Student: The target is a GyrI-like domain-containing protein from the Terrabacteria group, and the starting design is a 67-residue minibinder.

Target sequence: MASVVEPRIEHHPCRALAGIGFFGDPFRTGAGWTEENEIGRLWHRLLGYLGLPECPYAHPAVFYEVHVRNQVTPVTGEYEVFIGFEPPPAAPVPVELCLKHLPEADYAVFSVRGDQVQGDECIVDGWLASAGYEVTTSFGIQRYDHRFLGLDRLDESELDLMVPLRPRESR

Starting binder sequence: SAQVLWQMMILTWWLLMLAMRKYRRERRRGGDDETIRRLEAMIEFLMRLFRRLRRRYNRAEREERRR

Folding the sequences together gives this model.
């Protein structure tokens, strides 16, 4: 039985990410398992760009994969996926990248092991309710840093799932 | 909540895709048997987890829309 790590609360101010994205359903694979999915293509494109000599950025230490839902997502399965990093302040953003602005928010942050993602949402939901929070429904974030060691060391890897919160309003 | 389940589904699917990509690469290059066996077990686990999360998500979505 995999253990569930008690989440922590992090407050984050408004911030911008520089990166790239797409809108669609990444669970729908057109060529089955023989081709990279759309999220994998985004990672490949971004990391490829960051490796170019003309790229103005040093290699970021932290990457964010942002998933944005809308009202049709439950029907169509389609949502926005954006992969990016926090650019240096005041640095111009090259035409190859876009900005995504994240609102000021509190997040429940779950550090998860890559090969042992145990989805017991009842424990997570129970913890959030007892702490007096409710989950907003518009977006979620996966935070990647030095703890993600790749697929051949996935069982030694960690990453963060960040779920935006607001205080539970009475009545 | 449907939101938490949805985030877990996305993470699980992403990990599954990464594992499948690595598995195919290792099979093509004639990789170490132990590595291939670990990837096969990981893929099987992630597929089962994804299916369970999807069922729970669909149920939670229906319940939340009914309210």
């Amino acid at each position: 039985m995999a253990s569930v790590v008690e989440p922590r609360i992090e407050h984050h101010p408004c911030r911008a990410l520089a990166g790239i994205g797409f809108f669609g359903d990444p669970f729908r694979t057109g060529a089955g398992w023989t081709e990279e999915n759309e999220i994998g293509r985004l990672w490949h494109r971004l990391l490829g760009y960051l490796g170019l000599p003309e790229c103005p950025y040093a290699h970021p230490a932290v990457f964010y994969e942002v998933h944005v839902r809308n009202q049709v997502t439950p029907v169509t399965g389609e949502y926005e996926v954006f992969i990016g990093f926090e650019p240096p302040p005041a640095a111009p953003v090259p035409v190859e990248l876009c900005l995504k602005h994240l609102p000021e928010a509190d997040y429940a942050v779950f550090s998860v092991r890559g090969d042992q993602v145990q989805g017991d949402e009842c424990i997570v939901d129970g913890w959030l309710a007892s702490a007096g929070y409710e989950v907003t429904t518009s977006f979620g974030i996966q935070r990647y840093d030095h703890r993600f060691l790749g697929l051949d060391r996935l069982d030694e890897s960690e990453l963060d799932l960040m779920v935006p919160l607001r205080p539970r309003e009475s009545r | 909540s449907a939101q938490v389940l949805w985030q877990m589904m996305i993470l699980t699917w992403w990990l599954l895709m990464l594992a499948m990509r690595k598995y195919r690469r290792e099979r093509r290059r004639g990789g170490d048997d132990e590595t291939i066996r670990r990837l096969e077990a990981m893929i099987e686990f992630l597929m089962r987890l994804f299916r369970r999360l999807r069922r729970r998500y669909n149920r939670a979505e229906r319940e939340e829309r009914r309210r």

What is the site like?

Tutor: The target offers strands bearing His67, Tyr79 and Val135, loops bearing Phe27, Trp33 and Leu151, and charged residues such as Arg69 and Glu121. The binder's first helix makes most of the contacts, helped by its second. All structures and binding effects here are predicted by computation, not measured in a laboratory.

Student: What does Arg21Ile do in the binder's first helix?

Tutor: It is predicted to strengthen binding. Arginine forms a salt bridge with target Glu36, whereas isoleucine rests against target Glu35 and Leu151. Compact hydrophobic contact seems worth more here than an ion pair competing with water. This design becomes the running best.

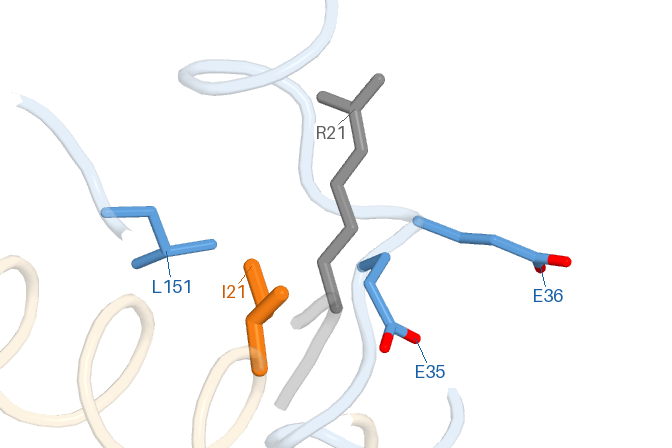
Arg21Ile near target Glu35, Glu36 and Leu151, with the old side chain gray, the new one orange and target residues blue. Each close-up shows one of several predicted models, with close polar atoms joined by dashes; the text goes by what most predictions agree on, which may be fewer bonds.

Student: What about Leu5Ala + Gln7Leu + Leu15Phe, in the same helix?

Tutor: The predicted effect is positive, and all three carry forward. Binder Ala5 meets target Glu121, where leucine has no stable contact. Binder Leu7 stays beside target Gly140 and trades Leu161 for Val163. Binder Phe15 lies against target Leu154 and Leu159, which leucine only grazes. Better hydrophobic filling is plausible, but no single mutation can take the credit.

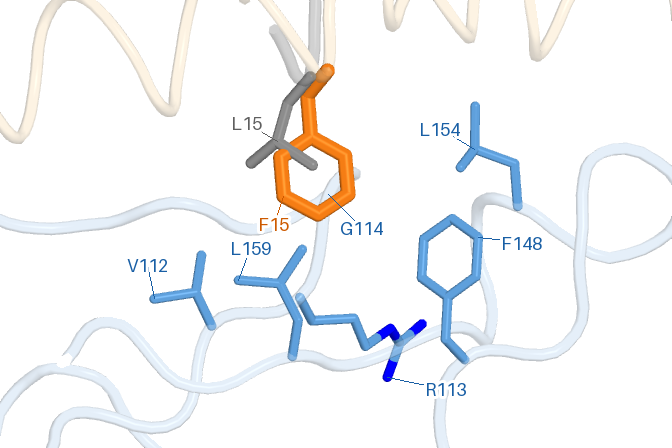
Leu15Phe with target Val112, Gly114, Leu154 and Leu159.

Student: And Arg52Tyr, in the second helix?

Tutor: This is predicted to be beneficial, so it joins the running best. Arginine only brushes target Gly119 and Asp120. Tyrosine leans on Asp120 and hydrogen-bonds to it, perhaps because a rigid ring positions its polar group more readily.

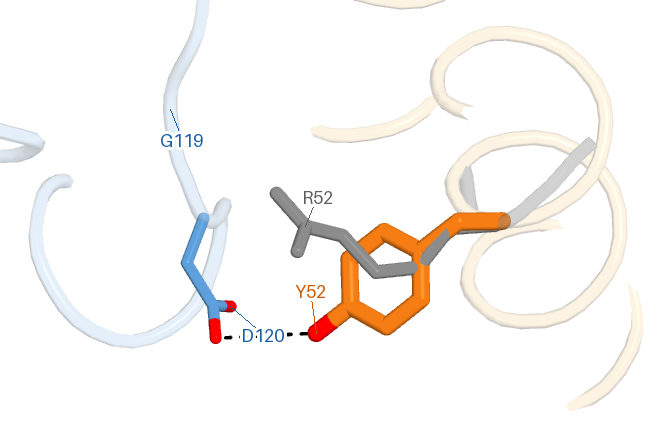
Arg52Tyr with target Gly119 and Asp120.

Student: How does Met42Leu fare in that helix?

Tutor: It is predicted to weaken binding, so methionine stays. Methionine skims target Gly114 and Leu154, while leucine skims Gly114 and Asp115. Such faint contacts do not explain the difference.

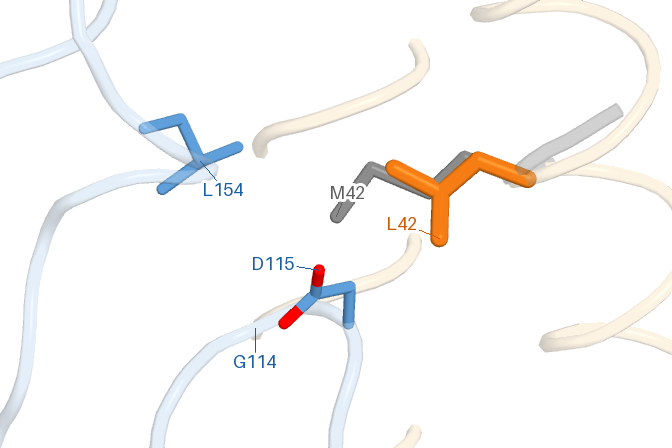
Met42Leu with target Gly114, Asp115 and Leu154.

Student: What happens with Ile10Val, in the first helix?

Tutor: The predicted effect is negative, and isoleucine remains. It touches target Phe27, His67 and Tyr79, but valine, one carbon smaller, misses Tyr79. This aromatic patch apparently needs the extra reach.

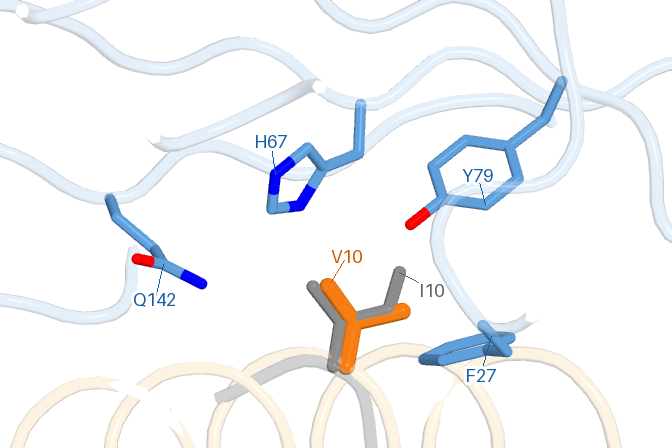
Ile10Val with target Phe27, His67 and Tyr79.

Student: What about Tyr57Gly, in the second helix?

Tutor: It is predicted to be severely damaging and is dropped. Tyrosine hydrogen-bonds to target Arg69; with glycine, the binder's placement becomes uncertain, so its contacts cannot be read reliably. Removing the ring and putting flexible glycine in a helix could both matter.

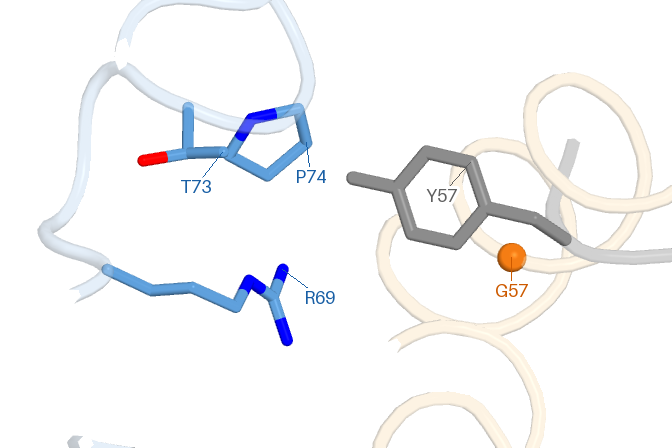
Tyr57Gly with target Arg69, Thr73 and Pro74.

Student: And Gln3Ile, near the binder's N-terminus?

Tutor: It is predicted to be neutral, leaving the running best unchanged. Glutamine hydrogen-bonds to target Arg69 and the backbone of Phe139. Isoleucine cannot, but it keeps contact with target Val135 and Thr137 and rests against Arg69 and Ser138, which may compensate. Binder Tyr57 also loses its hydrogen bond, suggesting that this bond alone does not explain the previous trial.

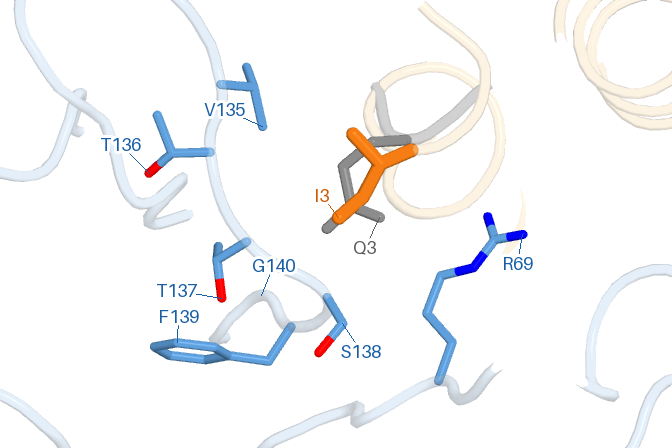
Gln3Ile with target Arg69, Val135, Thr137, Ser138 and Phe139.

Student: What comes of Trp14Arg + Arg24His + Leu46Tyr, spanning both helices?

Tutor: Together they are predicted to be advantageous and enter the running best. Binder Trp14 touches target Ile39, Gly40 and Trp43 and hydrogen-bonds to Tyr144; arginine keeps Ile39 and forms a salt bridge with Glu65. Binder Tyr46 exchanges leucine's contact with target Val117 for a hydrogen bond to the Gly114 backbone, while binder position 24 lets go of target Thr34. The new polar pairings may outweigh the lost packing, though their shares are unknown.

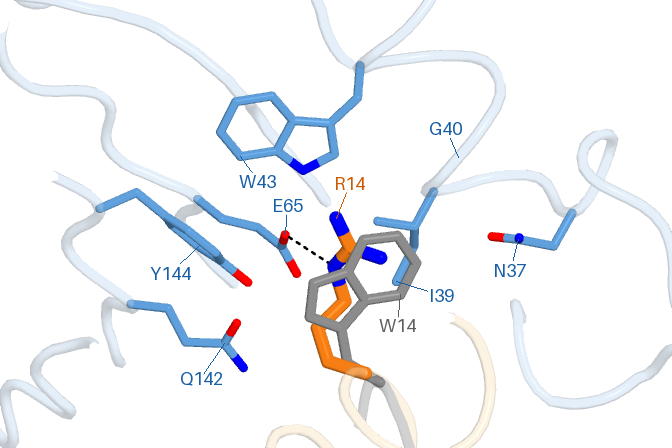
Trp14Arg with target Ile39, Trp43, Glu65 and Tyr144.

Student: What does His24Met then do?

Tutor: Predicted binding is essentially unchanged, and histidine stays. Methionine reaches target Trp33, whereas histidine has no lasting partner. An added contact evidently need not improve a design.

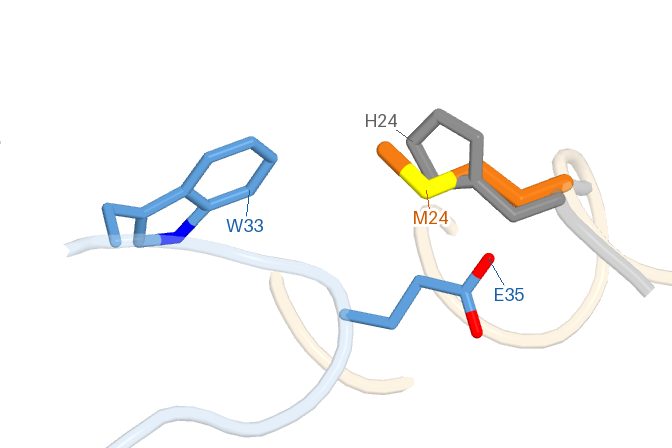
His24Met with target Trp33 and Glu35.

Student: How about Trp6His + Met17Val + Tyr52Asn?

Tutor: The set is predicted to weaken binding greatly and is discarded. At binder position 6, histidine retains target Arg69 and Tyr79 but loses tryptophan's contact with His67. Binder Val17 touches target Trp33 as methionine does. Binder Tyr52 by now only grazes target Gly119, and asparagine finds no partner. The smaller ring at position 6 is one suspect, although valine and asparagine are also poor helix formers.

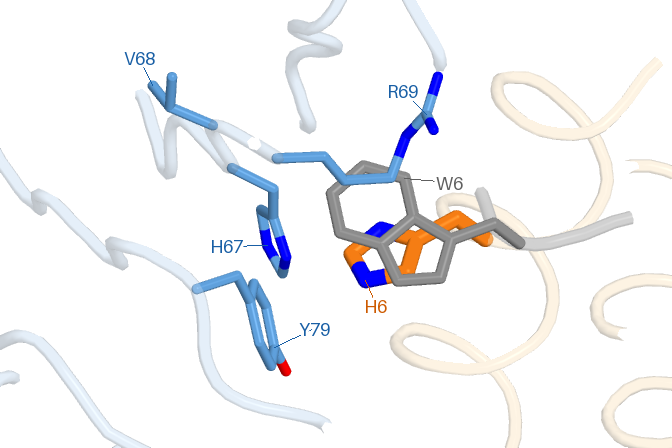
Trp6His with target His67, Arg69 and Tyr79.

Student: And Ala2Tyr + Gln3Asp + Trp13Leu, all in the first helix?

Tutor: The predicted effect is strongly negative, so none is kept. Binder Tyr2 and Asp3 both engage target Arg69, the aspartate through a salt bridge, while binder Tyr57 and Glu61 lose their bonds to it. Aspartate also gives up glutamine's contacts with target Val135 and the Phe139 backbone. Binder Leu13 keeps target Phe27 but swaps Thr29 for Trp33. The new salt bridge may merely displace existing interactions.

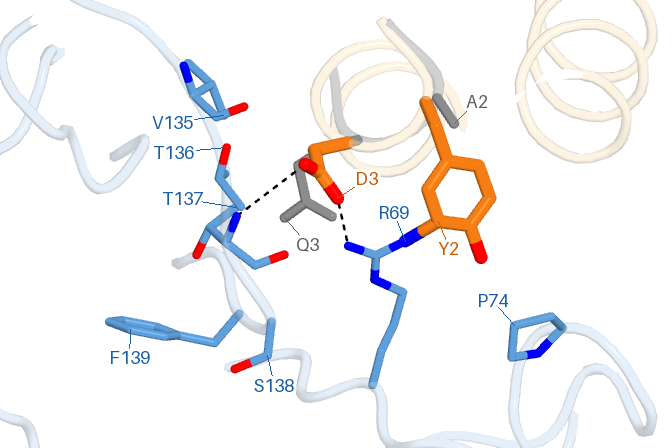
Gln3Asp and Ala2Tyr with target Arg69, Val135, Thr137 and Phe139.

Student: What about Gln3Leu + Met17Leu + His24Arg?

Tutor: This combination is predicted to be deleterious, and the running best stands. Binder Leu3 keeps only target Val135, losing glutamine's hydrogen bonds without isoleucine's broader contact. Binder Leu17 shifts from target Trp33 to Asn37, and binder Arg24 scarcely reaches target Glu35. Thinner contact at position 3 may contribute, but this trial cannot isolate it.

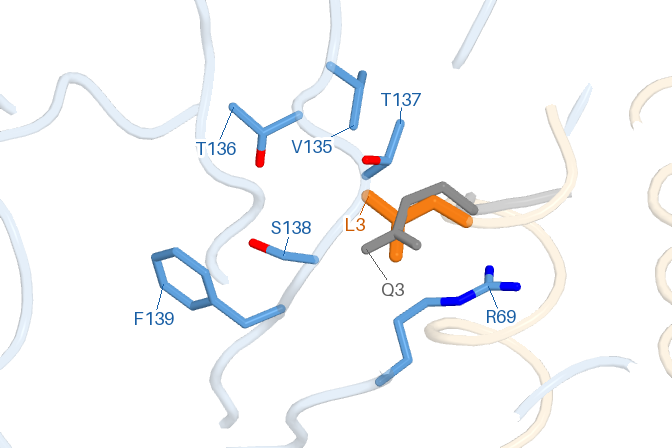
Gln3Leu with target Arg69, Val135, Thr137 and Phe139.

Student: How does Met9Leu + Ile21Leu + Tyr57Gln turn out?

Tutor: It is predicted to be highly damaging and is set aside. The leucines preserve their predecessors' contacts, with target Phe27 at binder position 9 and target Glu35 and Leu151 at position 21. Binder Gln57 has no steady partner, and both it and binder Gln3 lack the former bonds to target Arg69. Alongside the glycine result, this points tentatively to a need for tyrosine's ring.

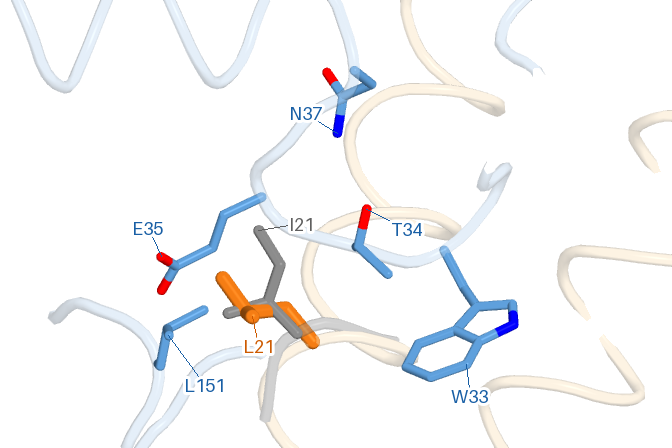
Ile21Leu with target Trp33, Glu35 and Leu151.

Student: What happens with Met8Trp + Arg25Gln + Leu53Asp?

Tutor: The trio is predicted to strengthen binding and becomes the running best. Binder Met8 runs along the target loop from Gln118 to Glu121. Tryptophan keeps Gln118 and Gly119, reaches target Phe110 and Leu161, and hydrogen-bonds to the Val117 backbone. Binder position 25 remains peripheral, and binder Asp53 loosens leucine's contact with target Gly119. Tryptophan, a large ring with a hydrogen-bond donor, is the likeliest contributor, though it is not tested alone. Binder Tyr57 again loses its bond to target Arg69.

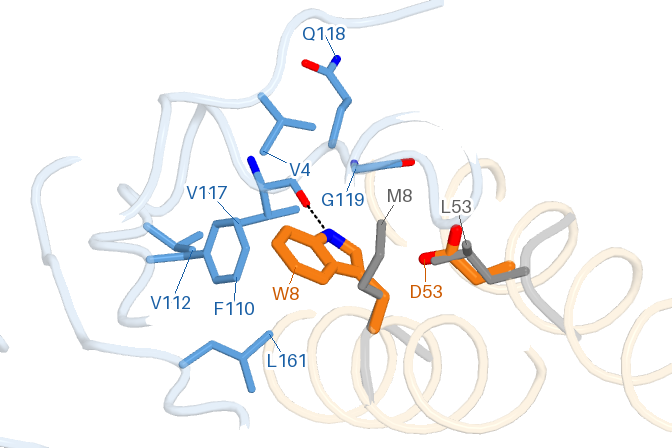
Met8Trp and Leu53Asp with target Phe110, Val117, Gly119 and Leu161.

Student: And Phe15Ile + Leu18Val + Met42Leu?

Tutor: These are predicted to weaken binding sharply and are not retained. Binder Ile15 keeps target Leu154 but loses phenylalanine's contacts with Gly114, Val117 and Leu159. Binder Val18 keeps target Leu151 but loses Phe148 and Leu154. Binder Met42 by now touches target Leu154 and Asp155, and leucine holds neither. Together they probably leave this hydrophobic patch underfilled.

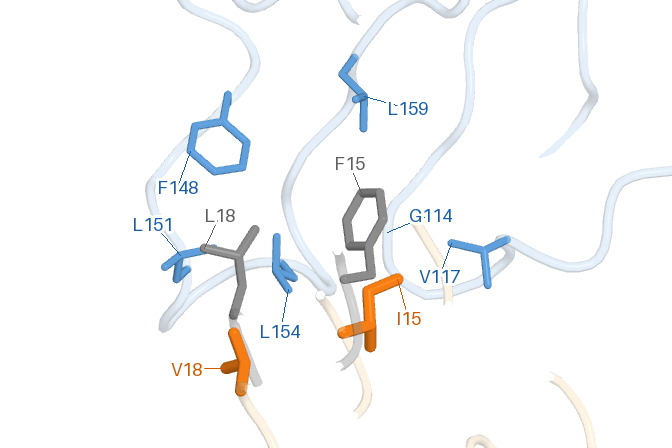
Phe15Ile and Leu18Val with target Phe148, Leu151, Leu154 and Leu159.

Student: What about Met17Ile + Met20Arg + Leu49Ala?

Tutor: They are predicted to be tolerated, with no clear gain, so the running best holds. Binder Ile17 largely withdraws from methionine's partners, target Trp33 and Asn37. Binder Arg20 maintains contact with target Trp33 and adds Gly32, while binder Ala49 still meets target Gln118. These positions may be permissive, or gains and losses may cancel.

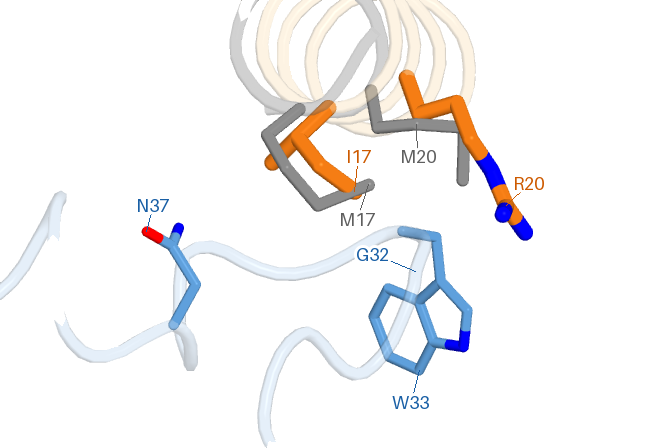
Met17Ile and Met20Arg with target Gly32, Trp33 and Asn37.

Student: What does Trp6Glu + Ile10Leu + Leu49His do?

Tutor: The predicted effect is negative, and the set is dropped. Binder Glu6 gains a salt bridge with target Arg69 and a hydrogen bond to Tyr79, but loses His67. Binder Leu10 keeps target His67 and Tyr79 and adds Phe27, while binder His49 stays against target Gln118. Binder Gln3 and Trp8 lose their bonds to the target backbone. As with histidine at position 6, giving up tryptophan's broad surface may be costly, though neither trial isolates it.

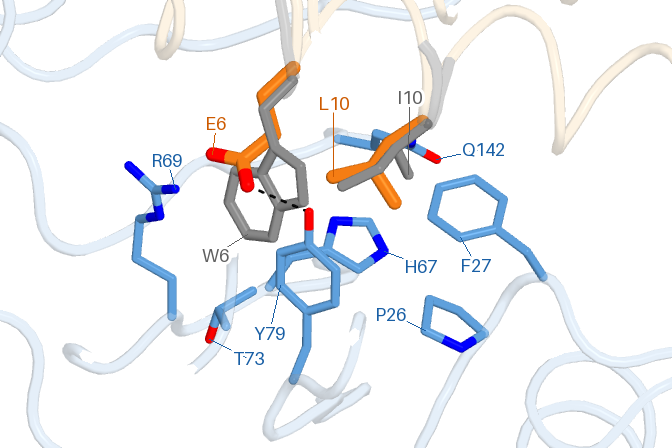
Trp6Glu and Ile10Leu with target Phe27, His67, Arg69 and Tyr79.

Student: Which design is best overall?

Tutor: The one completed by Met8Trp + Arg25Gln + Leu53Asp. It also carries Arg21Ile, Leu5Ala + Gln7Leu + Leu15Phe, Arg52Tyr and Trp14Arg + Arg24His + Leu46Tyr. It is predicted to bind far more strongly than the starting design, with a confidently modelled interface.

Final binder sequence: SAQVAWLWMILTWRFLMLAMIKYHQERRRGGDDETIRRLEAMIEFYMRLFRYDRRRYNRAEREERRR

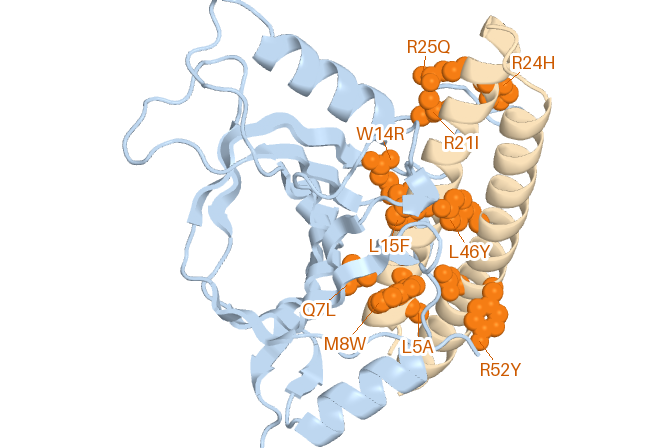
The final complex, with the target pale blue, the binder pale orange and side chains that differ from the start as orange spheres.

Student: So what does this target want from a binder?

Tutor: The predictions favor a first helix rich in large hydrophobic side chains. Binder Trp6 and Ile10 cover target His67 and Tyr79, binder Trp8 reaches target Phe110 and Leu161, and binder Phe15, Leu18 and Ile21 fill the region around target Leu151, Leu154 and Leu159.

They also favor well-placed polar groups: binder Arg14 at target Glu65, and binder Gln3 and Tyr46 at the target backbone, although isoleucine also serves at position 3. The second helix does best with Met42, Tyr52 and Tyr57, for reasons the final contacts only partly reveal. Binder position 24 appears flexible.

The predictions argue against shortening binder Ile10 or stripping away Tyr57 and, less certainly because those mutations come in groups, against shrinking positions 6, 15 and 18 or trading existing contacts for a new salt bridge to target Arg69.